A helical minibinder against a MerR-type protein from Cytophagia

A tyrosine on the target, an HTH merR-type domain-containing protein from Cytophagia, lay where the first and third helices of a 79-residue minibinder met its surface. Its ring offered a face for packing, and its hydroxyl a partner for hydrogen bonds. The structures and binding effects described here were computed rather than measured, and are at best plausible estimates.

Target sequence: MSIYSIKDLEHLSGIKAHTLRIWEQRYGILNPDRTDTNIRTYGDEELKLVLNIAILQSRGDFKISEIAKMSDSERSANLLRLSEGNLHFPDQIQALTISMLELNEAMFQQLTKNIVQKHGFEDYLIQIIHPFMLRLGTLWLSGSVGPAQEHFISHLIRQKVIAAIDQLDLSHKPNAKKFLLYLPEGELHEIGLLFANYLLRIRKHQVVYLGQSLPFEELVLAHEIHQPDYILSVFTSQPNPDEMPGYLDQLVEKMPNTNFLLTGYQLLALGQRIPQPIQVLRNFQDLIDLANSN

Starting binder sequence: MSSLSSLASLLFFIFLSLEDKSPAEKAEIAQLILDAYKEARRRAGGSLSEAEEEDADNFIKALENLIEVLKEEAEEEAQ

Predicted complex (target, then binder):
């Protein structure tokens, strides 16, 4: 059970702490508890109410008193109706946050459907899900979101991206490039690699997706078989940082005619020591620009 | 996968969004991330597996190295 300060509520909702205190006094909502030092604290129900007010009041023309009287299902129904036309991207991110706080898969799926129908899956991925993942990280750092909520929503996001990739045909454009996508041995976090997979396939490039935890010798074997134009990877917790420069030297030595598109904390931490044939991806737009230029 | 490993993954997405920030700003954000991660690791105590402890060591070391790189870049821009 998460515990929030009034400043946490302000950060998460975008509503100033002063305004939240007025709502508490005027409408009798946001029932805080107190610490032994007499500081107000709020729970998940109060955060959820504030997020609903932030959207439903501004976009749905509801009065705060009306929103406060709604059930969770009534609030969700109104948010879903608004998501068909009236919500901007920041509102959509807050609605997804509510679905996570409620562990509400049905709400997540319907919000996703409405966004994808209006904007397409790539915009959903880049304009909604990527910033939403940033919000999750921030909420985690502040202690505002627990492990269950994070795992719930991260699993659903991964599942949605995989499903979107599976629905694409394998047709290629003239002069398509071949990309080999992998993560090093021991590295299991593949959401970034899945985003790259989708972004390349929608642009009709060839992708050999080897995924998580690939031993180096298997990468060399795959390179020999497929002769890719590009190898793409993300280095966060693997390999050991002391081994990272030697790992990069082996990549270049063993696969000398391949362009490397690399990123991750381990790579960025090398600064100027990155070997010359390696191109560093700073964001997904760098990949999109490369994919479009061919 | 532990909650600490999930946190490390999510914090990388924060860096993907920092393109418009100066090296000094990125260094400050990276330091905040490192401090929060160390606190989360401390709270996990002895509940991490040997593999999870290694991943945490690697993440901390990589982020410390990145902070040094960013600080050097910030000093070069100030000249």
């Amino acid at each position: 059970m998460s515990i929030y300060s009034i400043k946490d509520l302000e950060h998460l909702s975008g509503i100033k702490a002063h305004t939240l205190r007025i709502w508490e006094q005027r409408y009798g909502i946001l029932n805080p508890d107190r610490t032994d030092t007499n500081i107000r604290t709020y729970g998940d129900e109060e955060l959820k109410l504030v997020l609903n007010i932030a959207i439903l009041q501004s976009r749905g023309d509801f009065k705060i008193s009306e929103i406060a009287k709604m059930s969770d299902s009534e609030r969700s129904a109104n948010l879903l109706r608004l998501s068909e036309g009236n919500l901007h991207f920041p509102d959509q991110i807050q609605a997804l946050t509510i679905s996570m706080l409620e562990l509400n898969e049905a709400m997540f799926q319907q919000l996703t459907k409405n966004i994808v129908q209006k904007h397409g899956f790539e915009d959903y991925l880049i304009q909604i899900i990527h910033p939403f993942m940033l919000r999750l990280g921030t909420l985690w750092l502040s202690g505002s979101v627990g492990p269950a909520q994070e795992h719930f929503i991260s699993h659903l996001i991964r599942q949605k991206v995989i499903a979107a990739i599976d629905q694409l045909d394998l047709s290629h454009k003239p002069n398509a490039k071949k990309f080999l996508l992998y993560l090093p041995e021991g590295e299991l976090h593949e959401i970034g690699l899945l985003f790259a997979n989708y972004l390349l396939r929608i642009r009709k490039h060839q992708v050999v997706y080897l995924g998580q935890s690939l031993p180096f010798e298997e990468l060399v074997l795959a390179h020999e078989i497929h002769q890719p134009d590009y190898i793409l990877s993300v280095f966060t917790s693997q390999p050991n940082p002391d081994e990272m420069p030697g790992y990069l030297d082996q990549l270049v030595e063993k696969m000398p005619n391949t362009n490397f598109l690399l990123t991750g904390y381990q790579l960025l931490a090398l600064g100027q020591r990155i070997p010359q044939p390696i191109q560093v991806l700073r964001n997904f737009q760098d990949l999109i620009d490369l994919a479009n230029s061919n | 996968m532990s909650s600490l490993s999930s946190l490390a993954s999510l914090l990388f997405f924060i860096f993907l969004s920092l393109e418009d920030k100066s090296p000094a700003e990125k260094a400050e954000i990276a330091q905040l991330i490192l401090d929060a991660y160390k606190e989360a690791r401390r709270r996990a105590g002895g509940s991490l597996s040997e593999a999870e402890e290694e991943d945490a060591d690697n993440f901390i070391k990589a982020l410390e190295n990145l902070i040094e790189v960013l600080k050097e870049e910030a000093e070069e821009e100030a000249q």

The binder's first helix ran past target Trp140, Met133, His189 and Phe284. Its second helix touched target Leu141, and its third lay against that tyrosine, Tyr265, and the loop around target Ser237. Throughout, residues numbered above 100 belong to the target and the rest to the binder. Each step made one or two swaps in the parent sequence, meaning the best design up to that point.

The first step combined Ser6Arg and Leu16Gln in the first helix, and predicted binding was essentially unchanged. Ser6 had only grazed target Glu150 and His151, whereas arginine formed a salt bridge to the former and a hydrogen bond to the latter. Gln16 kept the leucine's contact with Phe284 and added a hydrogen bond to His130. The swaps may each have been neutral or may have cancelled, and neither was kept.

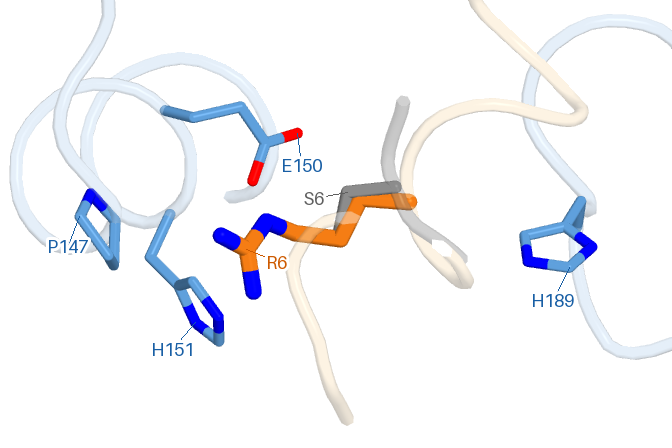
Ser6Arg near target Glu150 and His151, with the old side chain in gray, the new one in orange and target residues in blue. Dashes in these pictures mark polar contacts in a single prediction; the description keeps to bonds found in a majority of the models.

Ser9Glu, also in the first helix, came out ahead in the prediction. Serine had simply rested against target His189. Glutamate kept that contact, hydrogen-bonded to the backbone of Glu190 and Ile191, and formed a salt bridge with Arg158. Backbone amides at the start of a helix are good partners for a carboxylate, which probably explains the benefit of the longer, acidic side chain. Glu9 entered the parent sequence.

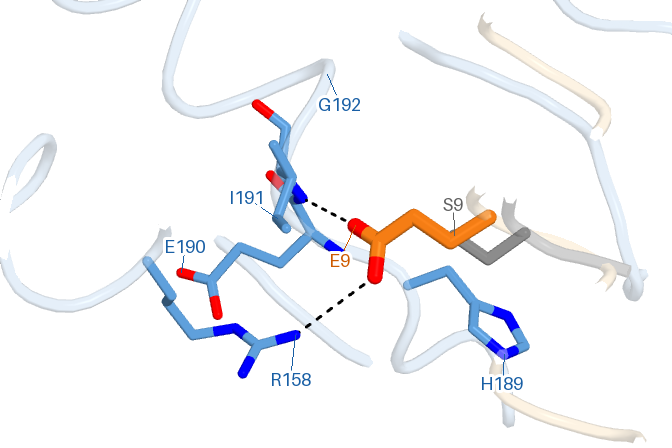
Ser9Glu with target Arg158, His189, Glu190 and Ile191.

Glu9Arg reversed the charge at that position, and predicted binding was reduced. Arginine stayed against target His189 and found a salt bridge with Glu150, but gave up the backbone hydrogen bonds and the pairing with Arg158. A new ion pair apparently could not replace a well-placed acceptor, and Glu9 stayed.

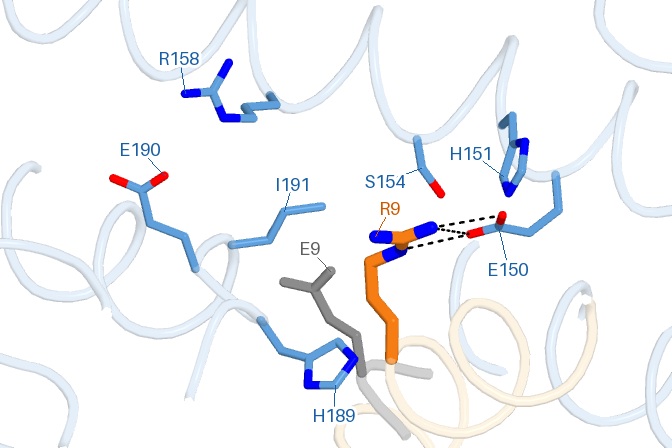
Glu9Arg among target Glu150, Arg158, His189 and Glu190.

With Ser3Met, near the binder's amino terminus, the design came out behind in the prediction. Methionine touched target Trp140 and Pro147 just as serine had, so its extra length found no new partner. Elsewhere, Glu9 lost its salt bridge while hydrogen bonds to His189 and Tyr265 appeared. These mixed changes gave no clear explanation, and the swap was dropped.

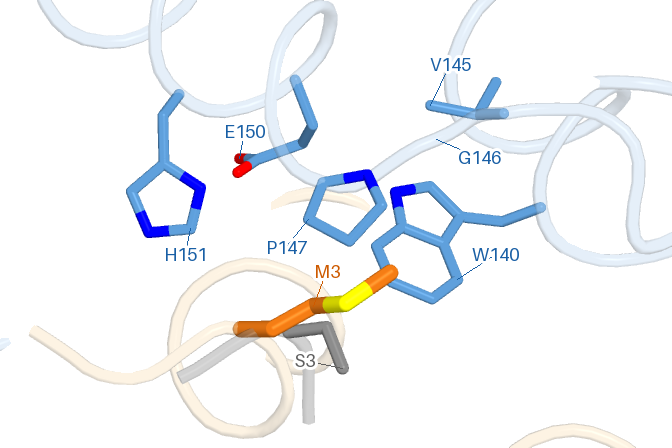
Ser3Met beside target Trp140 and Pro147.

In the third helix, Phe59Trp reduced predicted binding. Both rings lay against target Tyr265, and the indole added a hydrogen bond to it, while the backbone hydrogen bond between binder Phe13 and target His130 disappeared. The larger ring may have disturbed the seating of the first helix. Phenylalanine was retained.

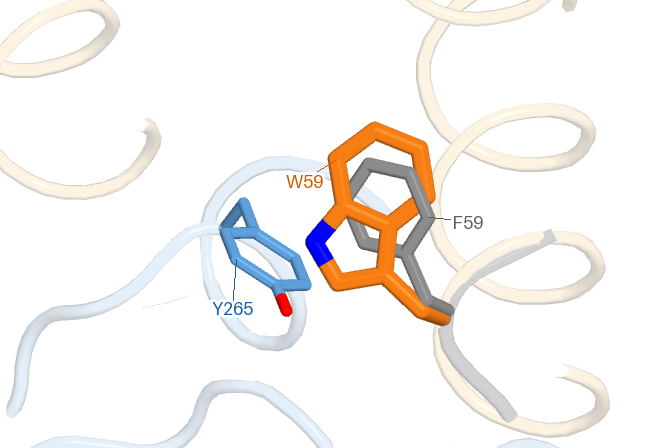
Phe59Trp next to target Tyr265.

Asp55Asn, a turn earlier in that helix, left predicted binding about the same. Like the acid, the amide touched target Ser237 and hydrogen-bonded to Gln238, suggesting that this loop contact did not need a negative charge. The parent sequence kept Asp55.

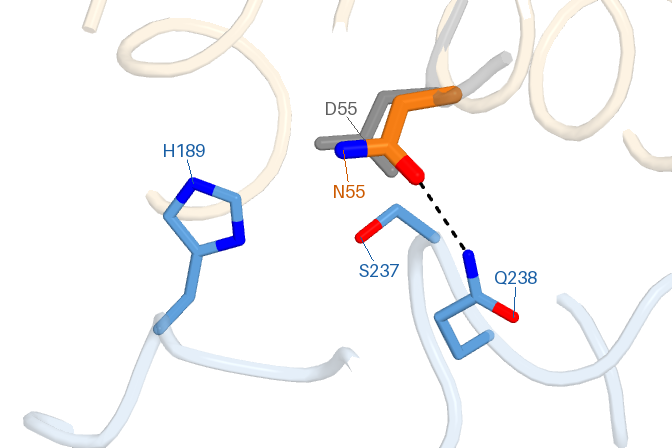
Asp55Asn with target His189, Ser237 and Gln238.

The next step paired Glu9Tyr with Phe13Gln and came out far behind in the prediction. Tyr9 reached target Met133 and the backbone of Gly192 but lost the glutamate's polar network. Phe13 had nestled among His130, Met133, Ile191, Phe195 and Phe284, whereas glutamine only brushed His130 and Leu134. Vacating that largely hydrophobic pocket was probably costly, although the two effects could not be separated. Both swaps were discarded.

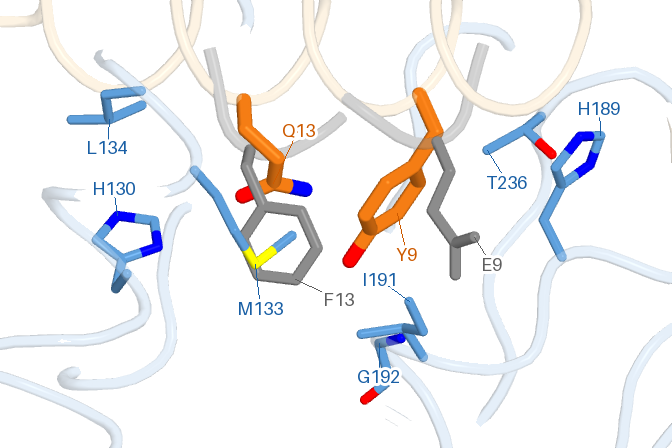
Glu9Tyr and Phe13Gln with target His130, Met133, Ile191 and Gly192.

When Ser3Ala was combined with Glu9Ser, predicted binding was reduced. Alanine preserved the contacts with target Trp140 and Pro147, while Ser9 was left with only a faint touch on His189. Loss of the glutamate's polar bonds was the likelier cause, given the earlier comparison of serine and glutamate alone. Neither swap went forward.

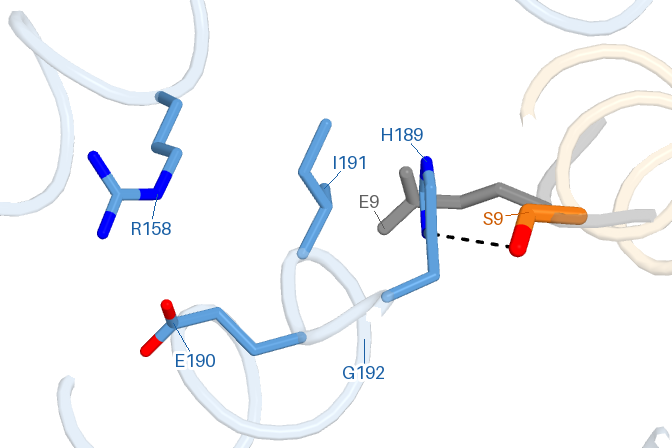
Glu9Ser near target Arg158, His189, Glu190 and Ile191.

Ser6Trp in the first helix and Lys61Leu in the third together came out behind in the prediction. Tryptophan exchanged the serine's hydrogen bond to target Glu150 for broader packing across Met133, Glu150, Ser154 and Ile191. Leucine remained against Pro241 but could not reproduce the lysine's salt bridge to Asp242. Either lost polar interaction could have outweighed the added nonpolar surface, and the parent sequence stood.

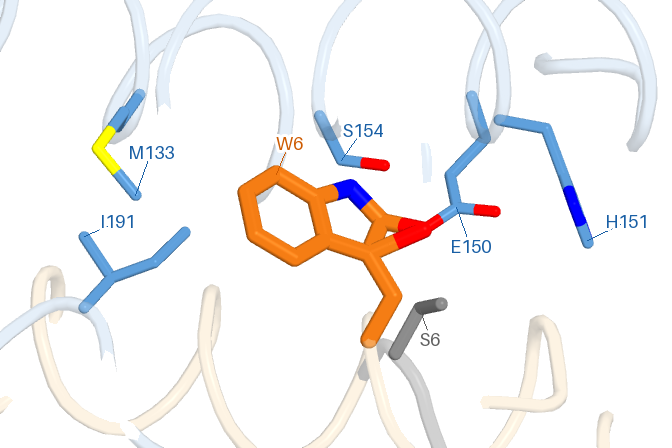
Ser6Trp among target Met133, Glu150, Ser154 and Ile191.

Leu7Ser in the first helix and Ala62Thr in the third greatly improved predicted binding. Neither position changed partners: Ser7 still touched target Trp140, and Thr62 still lay against Tyr265 and Gln266. Around them, binder Leu10 and Leu11 gained contact with Trp140, and Leu11 regained a backbone hydrogen bond to Tyr265, although Glu9 lost its salt bridge to Arg158. The smaller serine may have let the helix settle against the tryptophan, or threonine may have filled its space better than alanine. Neither swap was tested alone, and both joined Glu9 in the parent sequence.

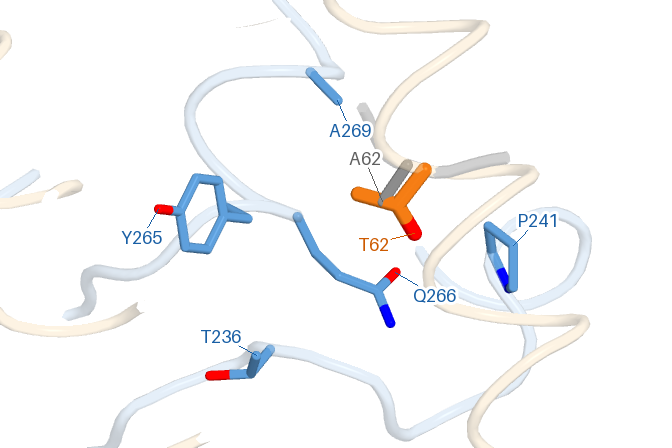
Ala62Thr beside target Tyr265 and Gln266.

Leu16Gln was then tried by itself and came out far behind in the prediction. Leucine had lain against target His130 and Phe284. Glutamine kept the Phe284 contact and hydrogen-bonded to His130, but binder Leu11 and Phe15 lost their backbone hydrogen bonds to Tyr265. A nonpolar side chain seemed to suit these rings better in this parent, so Leu16 stayed. In the first step, Arg6 or the different surrounding sequence may have hidden the cost.

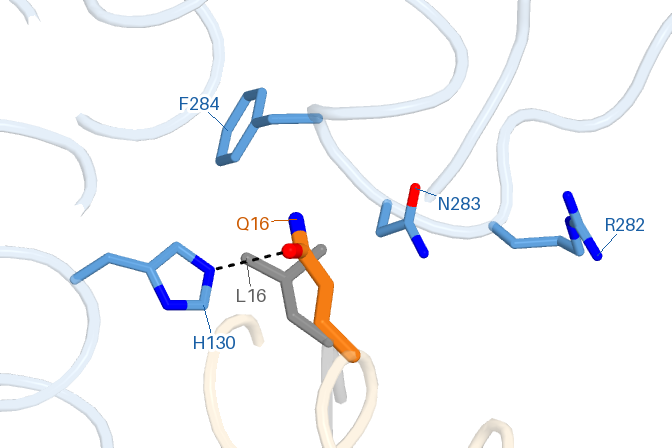
Leu16Gln with target His130, Asn283 and Phe284.

Predicted binding was about unchanged by Phe15Tyr, at the neighbouring position. The ring kept its contacts with target Gly264, Tyr265 and Leu268, and hydrogen bonds formed to Thr263 and the Gly264 backbone. These perhaps only repaid the cost of taking the hydroxyl out of water. The swap was not adopted.

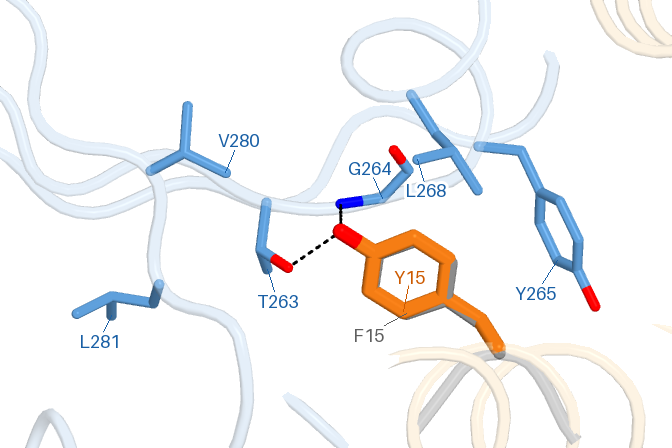
Phe15Tyr near target Thr263, Gly264, Tyr265 and Leu268.

Phe12His, in the middle of the first helix, sharply reduced predicted binding. Phenylalanine had touched target Gly192, Val234 and Phe284. Histidine kept Val234 and picked up Thr236 but lost the others, and binder Phe15 lost its backbone hydrogen bond to Tyr265. The smaller, more polar ring was presumably a poor match for this hydrophobic recess, and Phe12 remained.

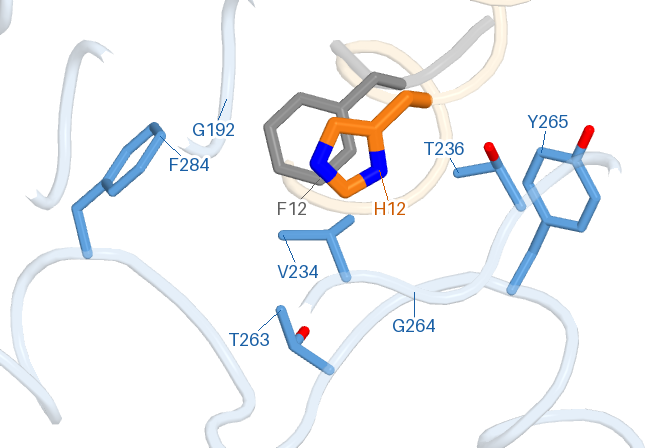
Phe12His among target Gly192, Val234, Thr236 and Phe284.

Asn58Ser, in the third helix, put the design far behind in the prediction. Both side chains hydrogen-bonded to the backbone of target Ser237, but only asparagine also fitted against Ser237, Asn240 and Pro241. The hydrogen bond alone therefore seemed insufficient without close contact along the loop. Asn58 was kept.

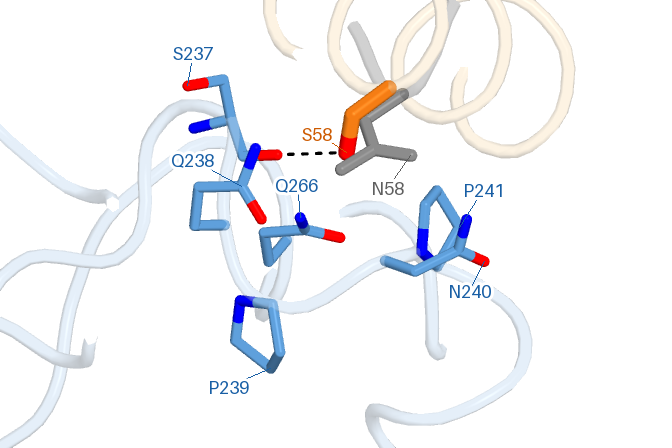
Asn58Ser beside target Ser237, Asn240 and Pro241.

Back in the first helix, Ser6Leu reduced predicted binding. Serine had sat against target Glu150 and His151, whereas leucine left both and met Trp140 in an altered pose. That polar patch may disfavor hydrophobic groups more than bulk, a reading consistent with the earlier paired steps involving arginine and tryptophan. The parent sequence retained serine.

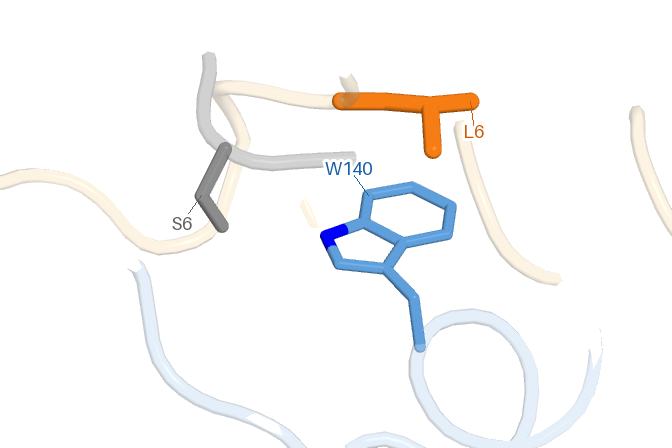
Ser6Leu near target Trp140, with the old binder laid onto the new pose.

After Glu19Asn, at the far end of the first helix, predicted binding was much reduced. Glutamate had formed a salt bridge with target Arg282. The shorter, neutral asparagine still touched the arginine but could not pair with its charge, and binder Phe15 and Ile33 lost interactions with Tyr265. The ion pair probably helped secure this end of the helix, and Glu19 stayed.

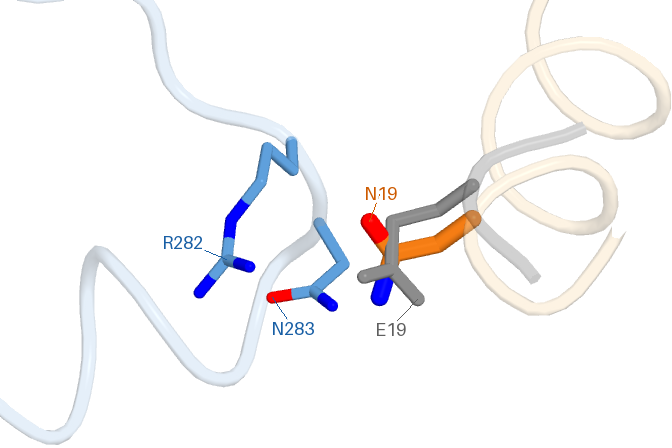
Glu19Asn with target Arg282 and Asn283.

Val69Leu, in the third helix, came out behind in the prediction and was set aside. Valine had skimmed target Ala269 and Gly271, and leucine extended equally light contact to Leu268 and Leu270. Farther away, binder Leu11 lost its interactions with Trp140 and Tyr265 while Phe12 gained neighbours. The local contacts did not explain the result.

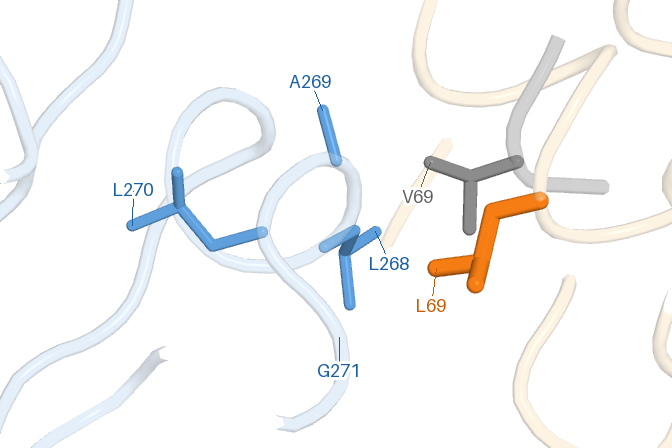
Val69Leu beside target Leu268, Ala269, Leu270 and Gly271.

The best design overall carried Leu7Ser, Ser9Glu and Ala62Thr. It came out far ahead of the starting binder in the prediction, and its interface was modelled with confidence.

Final binder sequence: MSSLSSSAELLFFIFLSLEDKSPAEKAEIAQLILDAYKEARRRAGGSLSEAEEEDADNFIKTLENLIEVLKEEAEEEAQ

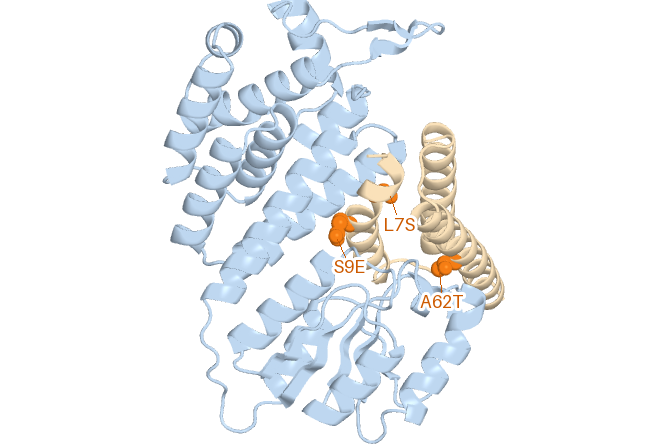
The whole final complex, with the target in pale blue, the binder in pale orange and the side chains that differ from the start as orange spheres.

Against this target, the predictions favored a first helix with a hydrophobic centre and an acidic residue on either side. Phe12 faced target Val234 and Phe284, Leu16 faced His130 and Phe284, and Phe13, tested only in a pair, occupied the pocket by Met133 and Phe195. Glu19 paired with Arg282, while Glu9 engaged the backbone of Glu190 and Ile191, an interaction that outlasted its salt bridge. In the third helix, the predictions preferred Asn58 along the Ser237 loop and Phe59 against Tyr265. Ser7 beside Trp140 and Thr62 beside Tyr265 were strongly favored as a pair.

The swaps to avoid, by the same predictions, were those that made the hydrophobic centre polar, removed either flanking glutamate, shortened Asn58, or placed larger hydrophobic side chains at binder positions 3, 6, 59 or 69. Tyrosine at 15 and asparagine at 55 were tolerated, but an extra hydrogen bond was not by itself enough to improve predicted binding.